Mutating a minibinder against dynein axonemal light chain 1

The target is dynein axonemal light chain 1: MAKATTIKEALSRWEEKTGQKPSDAKEIKLYAQIPPIEKMDASLSTLGNCEKLSLSTNCIEKIANLNGLKNLRILSLGRNNIKNLNGLEAVGETLEELWISYNFIEKLKGIHVMKKLKILYMSNNLVKDWAEFLKLAELPCLEDLVFVGNPLEEKHSAEGNWIDEATKRVPKLKKLDGTPVIKEDEEEES

The starting binder is: MTIIQKFDVDPDITISLDEDDNVTVTSSDEDDNVSASLVKKDKVGYLFEVKLNGHTWKVRKPI

Backbone model:
């Protein structure tokens, strides 16, 4: 019977607790609300100075209302009910880290708009096809990927070839699932 | 206690593991009610259970 916490209510609680105005803040933590947040409403648009926003551990279904966050570098959306990446385009020019593990994402449509994304943690989603995974190769800056717990990863780990097959397809990765990627074709001139 | 491994669950939550497999968890917010325990350790990695403000989930860390 408890109504969802709205973004406006969460920001009010955050402001009371921290003594900071949300519009002036560089880091805002709205994770694990009780009751959980269900909607990313228009109150988010006031966060023009925010560089790090956490909305993890809520019940959000749709990414929305990020167009006012012109300085956003780090977005945490893990442990929500998100099914696709629609709505992330609003921060594609600035976002460097996306933490979106434990959602229901099957398709990576739209990921290519992330021009500065270096870190993508998306463990425990529902990606099952190499065709979707290959979209990550379009990311010009991606270096650190966590993908463990997706059906694609589970299948290929059971076959013993997950790391090799993933790194072939996204060769610029420097880290995969917490482990540095060792490139076989590095040349030693000594 | 010597911490031998740290890993980030997300930007705000870090699990630390010491030499004796004792698990601690920290949050970026000191008012959080957060805890973690080691559920399983085997040849492929670790499985932790994390609790945060009444929410519970499991985290796998491969070796």
């Amino acid at each position: 019977m408890a109504k969802a916490t709205t973004i406006k209510e969460a920001l009010s609680r955050w402001e009371e607790k921290t003594g900071q105005k949300p519009s002036d803040a560089k880091e805002i933590k709205l994770y694990a609300q009780i009751p959980p947040i269900e909607k990313m409403d228009a109150s988010l648009s006031t966060l023009g100075n925010c560089e790090k926003l956490s909305l993890s551990t809520n019940c959000i279904e749709k990414i929305a209302n990020l167009n006012g966050l012109k300085n956003l570098r780090i977005l945490s959306l893990g442990r929500n009910n998100i099914k696709n990446l629609n709505g992330l385009e609003a921060v594609g020019e600035t976002l460097e880290e996306l933490w979106i593990s434990y959602n229901f994402i099957e398709k990576l449509k739209g990921i290519h708009v992330m021009k500065k994304l270096k870190i993508l943690y998306m463990s425990n989603n529902l990606v099952k096809d190499w065709a979707e995974f290959l979209k990550l190769a379009e990311l010009p800056c991606l270096e650190d990927l966590v993908f463990v717990g997706n059906p694609l990863e589970e299948k290929h780990s059971a076959e013993g070839n997950w790391i090799d097959e993933a790194t072939k397809r996204v060769p610029k990765l420097k880290k995969l699932d917490g482990t540095p990627v060792i490139k076989e074709d590095e040349e030693e001139e000594s | 206690m010597t911490i031998i491994q740290k890993f980030d669950v997300d930007p705000d939550i870090t699990i630390s593991l010491d030499e004796d497999d004792n698990v601690t968890v920290t949050s970026s917010d000191e008012d959080d009610n957060v805890s973690a325990s080691l559920v399983k350790k085997d040849k492929v990695g670790y499985l932790f259970e994390v609790k945060l403000n009444g929410h519970t989930w499991k985290v796998r860390k491969p070796i």

Every structure and binding outcome here is computed, and nothing has been measured.

Step 1 makes Asp10Ala, Asp12Val and Ser27Glu in the binder. Asp10, on strand 1, forms a salt bridge with target Arg79. Loop residue Asp12 pairs with target Lys52, hydrogen-bonds to Ser54 and lies against Tyr31, to which the binder's Ser27 also hydrogen-bonds. The variant scores far below the starting design, which remains the parent. It cannot be placed reliably on the target, plausibly because two carboxylates facing positive side chains are gone.

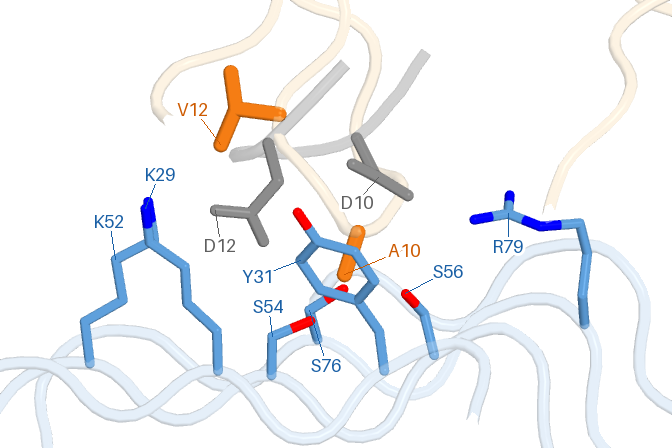
Asp10Ala and Asp12Val laid onto the parent's pose near target Tyr31, Lys52, Ser54 and Arg79, with old side chains gray, new ones orange and target residues blue. Here and below, any dashes link polar atoms that lie close in one sampled model; only those that persist from model to model count as bonds in the text.

Step 2 combines Asp8Glu and Asp10Asn on strand 1, where Asp8 rests on target Trp99 and Asp10 pairs with Arg79. The modelled interface deteriorates, and the parent stays. Glu8 still rests on Trp99, while Asn10 hydrogen-bonds to target Ser56. A neutral amide probably cannot make up for the lost charge pair.

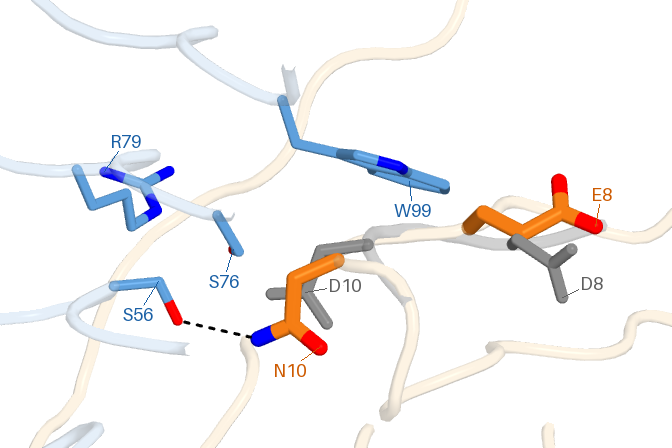
Asp10Asn and Asp8Glu with target Ser56, Arg79 and Trp99.

In step 3, Asp10Asn comes with Asp12Thr, replacing the binder's partners for target Arg79 and Lys52. This is expected to be a weaker binder and is dropped. The pose shifts, bringing Asn10 to target Glu27, Lys29, Tyr31, Ser54 and Ser56, while Thr12 has no lasting contact. The two acids may help fix the binder's position.

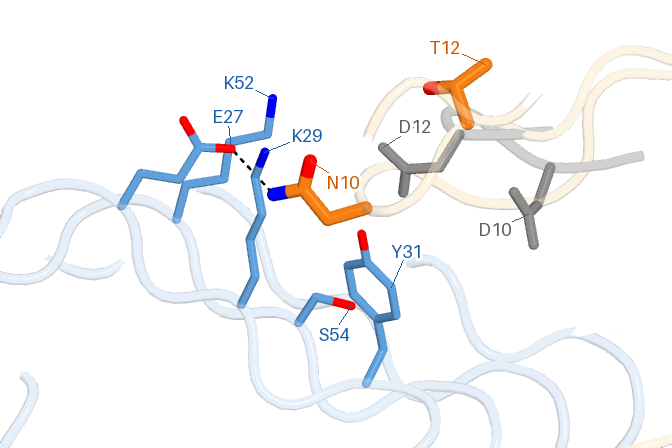
Asp10Asn and Asp12Thr by target Lys29, Tyr31, Lys52 and Ser54, with the old binder laid onto the new pose.

Step 4 tries Asp29Glu and Leu52Ala. The binder's Asp29, in a loop, pairs with target Lys17, and its Leu52, on strand 5, sits against target Tyr31 and Ala32. The pair scores below the parent and is set aside. No dependable pose emerges. Since glutamate keeps the charge, lost hydrophobic bulk at 52 is the likelier cause.

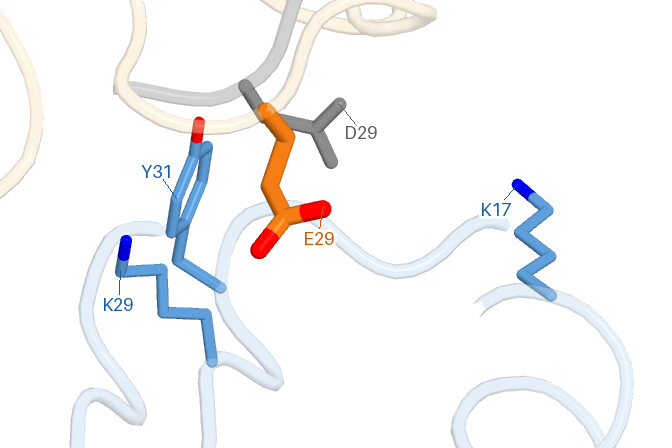
Asp29Glu with target Lys17, Lys29 and Tyr31.

Step 5 introduces Asp8Ala, Asp10Glu and Lys61Arg. The two aspartates meet target Trp99 and Arg79, while Lys61, in a loop, only grazes target Gly178. The predicted binding is weaker, so the parent is kept. The placement is uncertain, leaving no contacts to explain why, but keeping a negative charge at 10 is not sufficient in this combination.

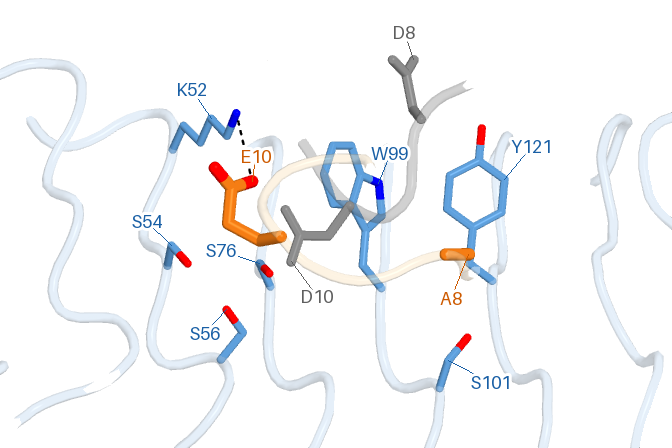
Asp10Glu and Asp8Ala near target Ser56, Ser76, Trp99 and Tyr121.

Step 6 applies Pro11Asp, Ser28Asp and Lys58Tyr. Loop residue Pro11 nestles against target Ile74, Ser76 and Trp99. Ser28, in another loop, hydrogen-bonds to target Lys29, and the backbone of Lys58, on strand 6, bonds to target Tyr102. The result scores below the parent and is discarded. Its pose is unresolved. One possible cost is putting a charge where proline covered a largely nonpolar patch.

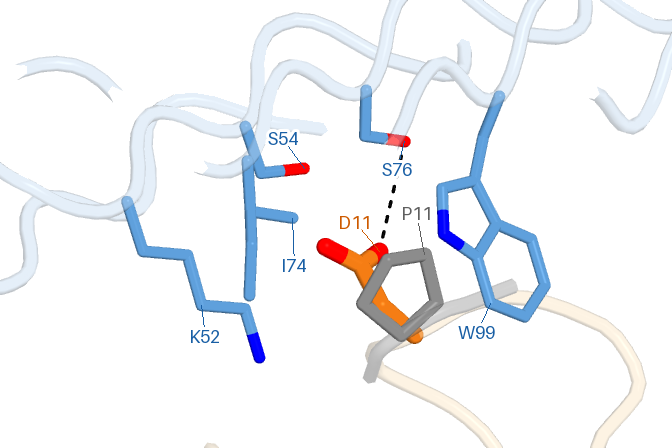
Pro11Asp with target Ile74, Ser76 and Trp99.

Step 7 pairs Leu52Ser with Lys61Tyr. The leucine covers target Tyr31 and Ala32, and the lysine brushes Gly178. The modelled interface deteriorates sharply, and neither mutation is kept. There is no trustworthy pose. As in step 4, a small side chain at binder position 52 accompanies the decline, suggesting that leucine's bulk matters, though neither step changes it alone.

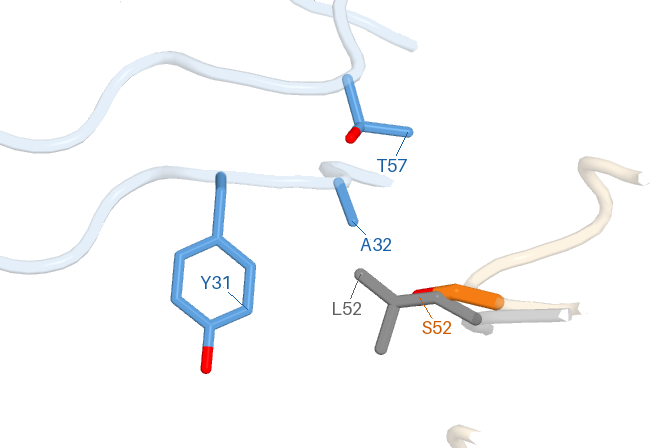
Leu52Ser laid onto the parent's pose beside target Tyr31, Ala32 and Thr57.

Step 8 makes Asp8Arg, Asp10Lys and Asn53Asp. The aspartates contact target Trp99 and Arg79, and loop residue Asn53 lies at the edge of target Ala32 and Ile34. A much weaker binder is expected, and the parent stands. The variant finds no convincing position. Two new positive charges near Arg79 could turn attraction into repulsion.

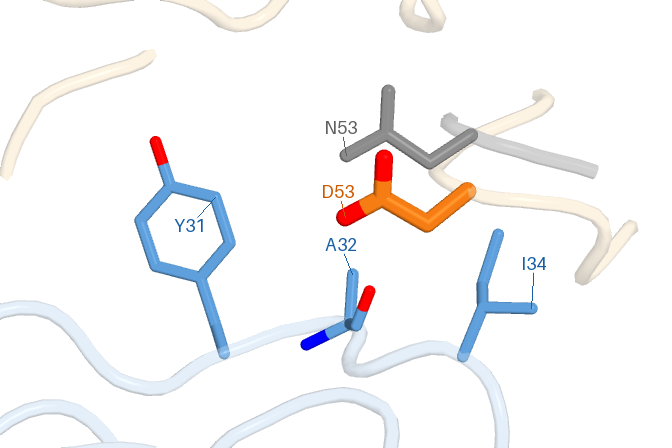
Asn53Asp laid onto the parent's pose near target Tyr31, Ala32 and Ile34.

Step 9 tests Asp12Arg and Ser27Leu. Asp12 engages target Lys52, Ser54 and Tyr31, and Ser27, on strand 3, hydrogen-bonds to that tyrosine. This variant scores far below the parent and is dropped. Its docking is unreliable. Arginine would face the target's Lys29 and Lys52 with a like charge, and leucine's side chain cannot hydrogen-bond.

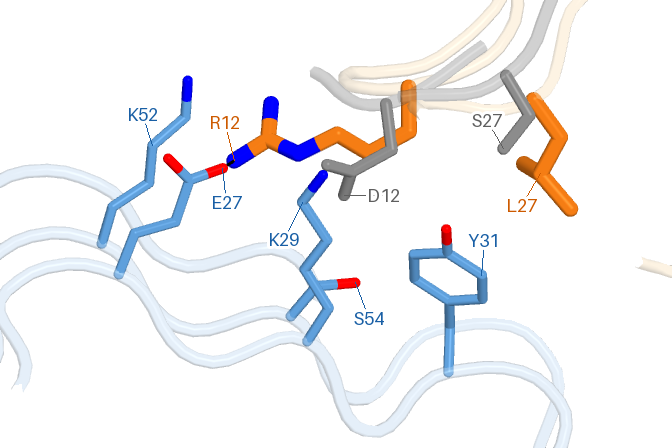
Asp12Arg and Ser27Leu with target Lys29, Tyr31, Lys52 and Ser54.

Step 10 joins Pro11Asp to Trp57Leu. The proline sits on target Ile74, Ser76 and Trp99, and the tryptophan, on strand 6, lies against target Arg79. The modelled interface deteriorates, leaving the parent in place. Leu57 still meets Arg79, but Asp11 moves to target Tyr31 and forms a salt bridge with Lys29, while binder Asp12 loses Tyr31 and Ser54. The new charge pair apparently does not repay the lost packing.

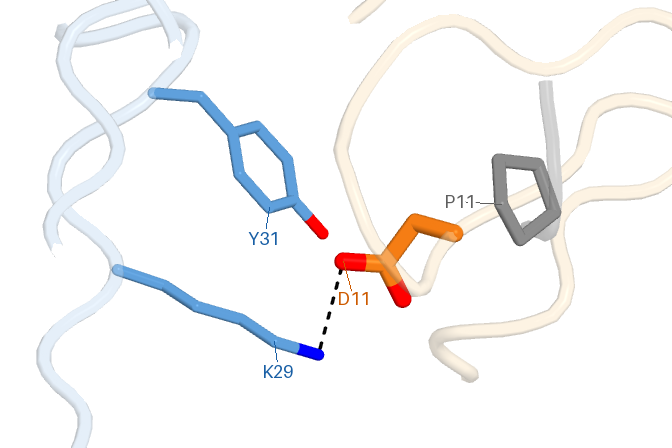
Pro11Asp by target Lys29 and Tyr31, with the old binder laid onto the new pose.

Step 11 brings Asp31Glu, Asn53Gly and His55Asp. The binder's loop residue Asp31 pairs with target Lys17, Asn53 skims target Ala32 and Ile34, and His55, on strand 6, leans on target Ala32 and Thr57. The combination scores below the parent and is not kept. Glu31 touches Lys17 without the salt bridge, and Gly53 stays marginal. Asp55 pairs with Arg79 while binder Asp10 loses it, so the new acid may merely displace the old one, at the cost of histidine's packing.

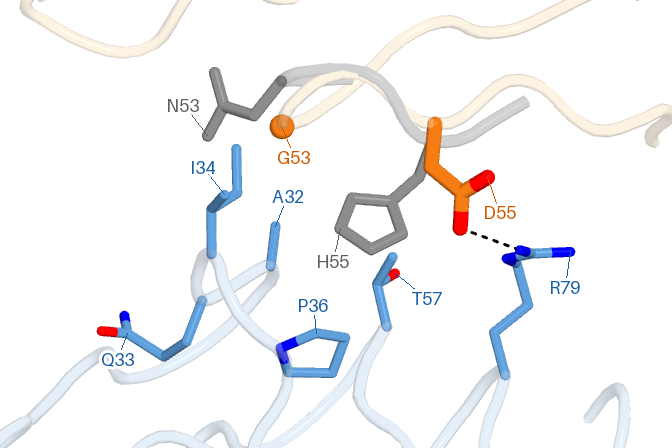
His55Asp and Asn53Gly with target Ala32, Ile34, Thr57 and Arg79.

Step 12 makes Ser27Asp and Asp29Trp, replacing a hydrogen bond to target Tyr31 and a salt bridge to target Lys17. The variant scores about level with the parent, which is retained. Asp27 makes no persistent contact, and Trp29 lies on target Thr18 and Lys29. Binder Asp10 loses Arg79, but Asp8 gains hydrogen bonds to target Ser101 and Ser123. Gains seem to offset losses, so neither salt bridge looks indispensable.

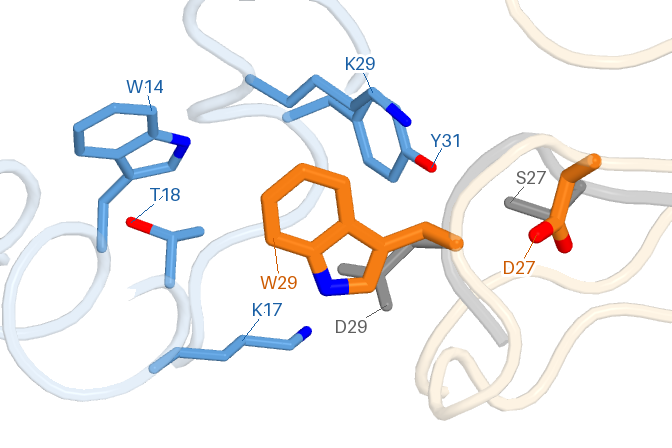
Asp29Trp and Ser27Asp with target Lys17, Thr18, Lys29 and Tyr31.

Step 13 applies Val9Glu, Pro11Ala and Asp12Leu. Val9, on strand 1, is in faint contact with target Arg79 and Trp99, Pro11 rests on the Trp99 patch, and Asp12 pairs with target Lys52. Weaker binding is predicted, and the mutations are discarded. In a shifted pose, Glu9 takes over Lys52, Ala11 moves to target Tyr31 and Leu12 holds no contact. The Pro11–Asp12 loop may be what keeps the binder in register.

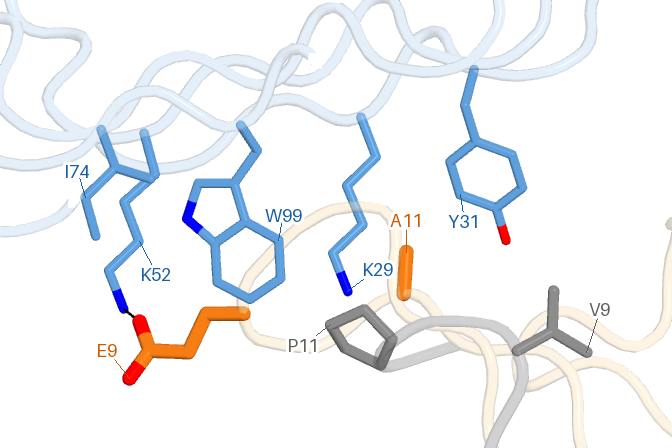
Pro11Ala and Val9Glu near target Tyr31, Lys52 and Trp99, with the old binder laid onto the new pose.

Step 14 combines Pro11Asn and Asp12Val, in the loop that spans from target Trp99 to Lys52 and Tyr31. The modelled interface deteriorates, so the parent carries on. The binder shifts again, with Asn11 hydrogen-bonding to Tyr31, Val12 disengaged and Asp10 parted from target Arg79. A hydrophobic residue at 12 seems poorly suited to this polar spot.

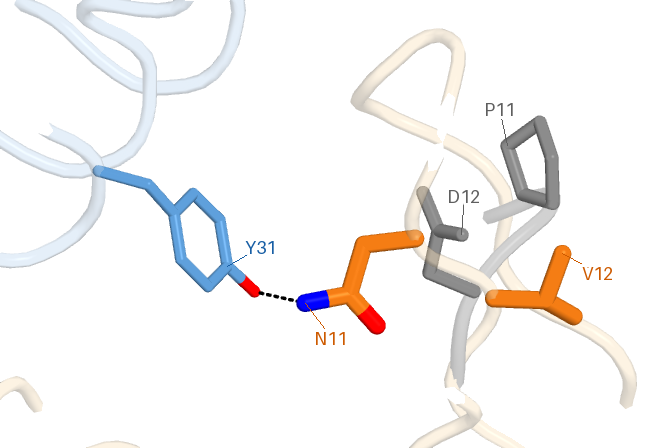
Pro11Asn and Asp12Val by target Tyr31, with the old binder laid onto the new pose.

Step 15 tries Pro11Trp and Lys58Glu. Pro11 touches target Ile74, Ser76 and Trp99, and the Lys58 backbone bonds to target Tyr102. The pair scores below the parent and is set aside. Trp11 keeps proline's partners and spreads over the target from Glu27 to Ser54, while Glu58 hardly reaches Tyr102. Binder Asp12 loses Lys52 and Ser54 and ends up near the like-charged target Glu27, so the large ring probably crowds its neighbour.

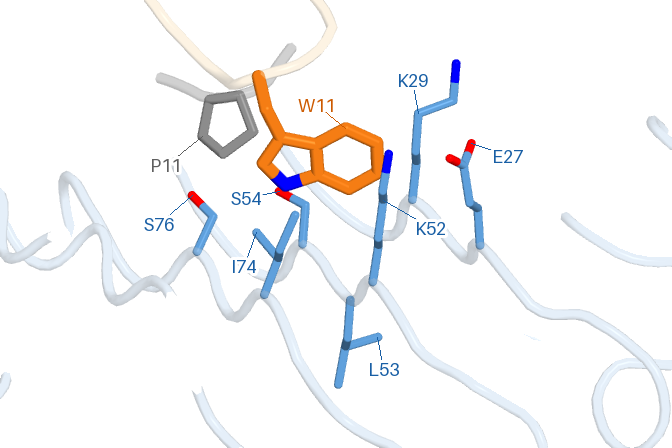
Pro11Trp among target Glu27, Lys29, Lys52, Ser54, Ile74 and Ser76.

Step 16 makes Ser28Gly and Trp57Phe. Ser28 hydrogen-bonds to target Lys29 through backbone and side chain, and Trp57 lies against target Arg79. The modelled interface improves greatly, and this variant becomes the parent. Gly28 keeps the backbone bond, and Phe57 contacts both Arg79 and target Thr57. Binder Val59 and Arg60 now engage target Tyr102, although Asp12 lets go of target Tyr31 and Ser54. The smaller ring may let strand 6 settle closer, and glycine may relax its loop, but their contributions cannot be separated.

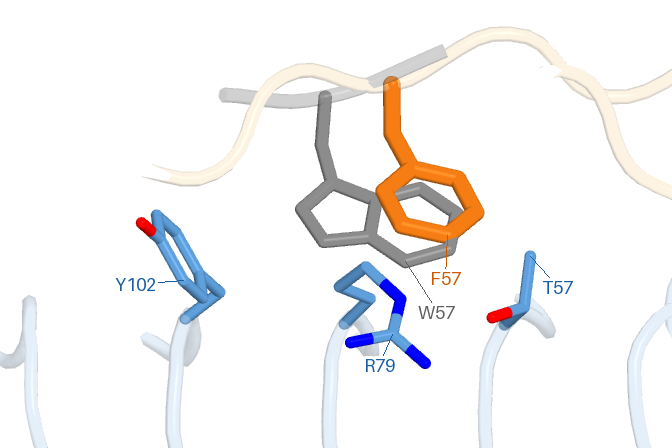
Trp57Phe with target Thr57, Arg79 and Tyr102.

Step 17 adds Ile13Leu, Asp42Thr and Thr56Glu, on binder strands 2, 4 and 6. None of the old residues keeps regular contact with the target. The variant is expected to be a stronger binder and becomes the parent. Leu13 just reaches target Arg79, and the other two stay out of contact. Binder Asp12 regains target Tyr31 and Ser54 and switches its salt bridge from Lys52 to Lys29. The new residues' own contacts do not explain the gain, which may be indirect.

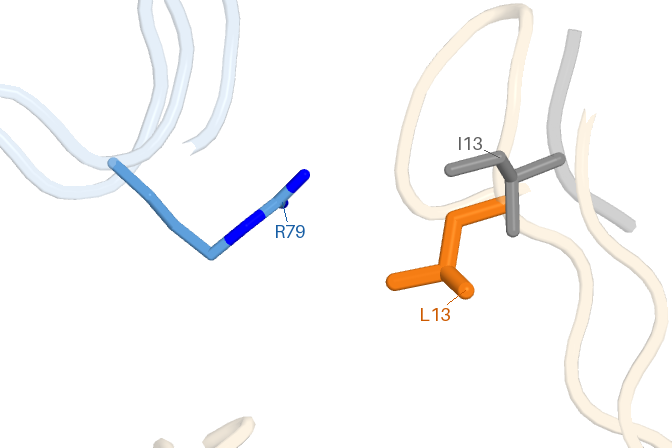
Ile13Leu with target Arg79.

The best design comes from step 17 and carries Ile13Leu, Ser28Gly, Asp42Thr, Thr56Glu and Trp57Phe. It scores far above the start, with a confidently predicted interface: MTIIQKFDVDPDLTISLDEDDNVTVTSGDEDDNVSASLVKKTKVGYLFEVKLNGHEFKVRKPI

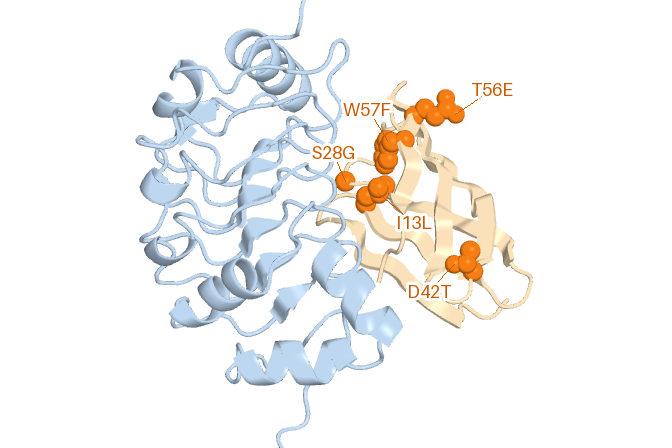
The final complex, with the target pale blue, the binder pale orange and side chains that differ from the start as orange spheres.

The predictions favor a binder that meets this target's positive side chains with acids: Asp10 for target Arg79, Asp12 for Lys29 or Lys52, and, less strictly, Asp29 for Lys17. They favor compact Pro11 against target Ser76 and Trp99, hydrophobic Leu52 over target Tyr31 and Ala32, and His55 along the target loop from Ala32 to Pro36. The binder's Asp32 also holds target Tyr31. Gly28, whose backbone bonds to target Lys29 and Tyr31, and Phe57, against target Thr57 and Arg79, are favored as a pair. In the final model, binder Arg60 and Lys61 pair with target Glu154, and Ile63 covers target Val146 and Val148.

Since every step changes several residues, the cautions are inferences. The predictions argue against neutral or positive residues at binder positions 10 and 12, replacing Pro11, shrinking Leu52 and putting an acid at 55. They also give no reason to chase extra contacts that pull Asp12 away from its lysine partners or move the binder out of its pose.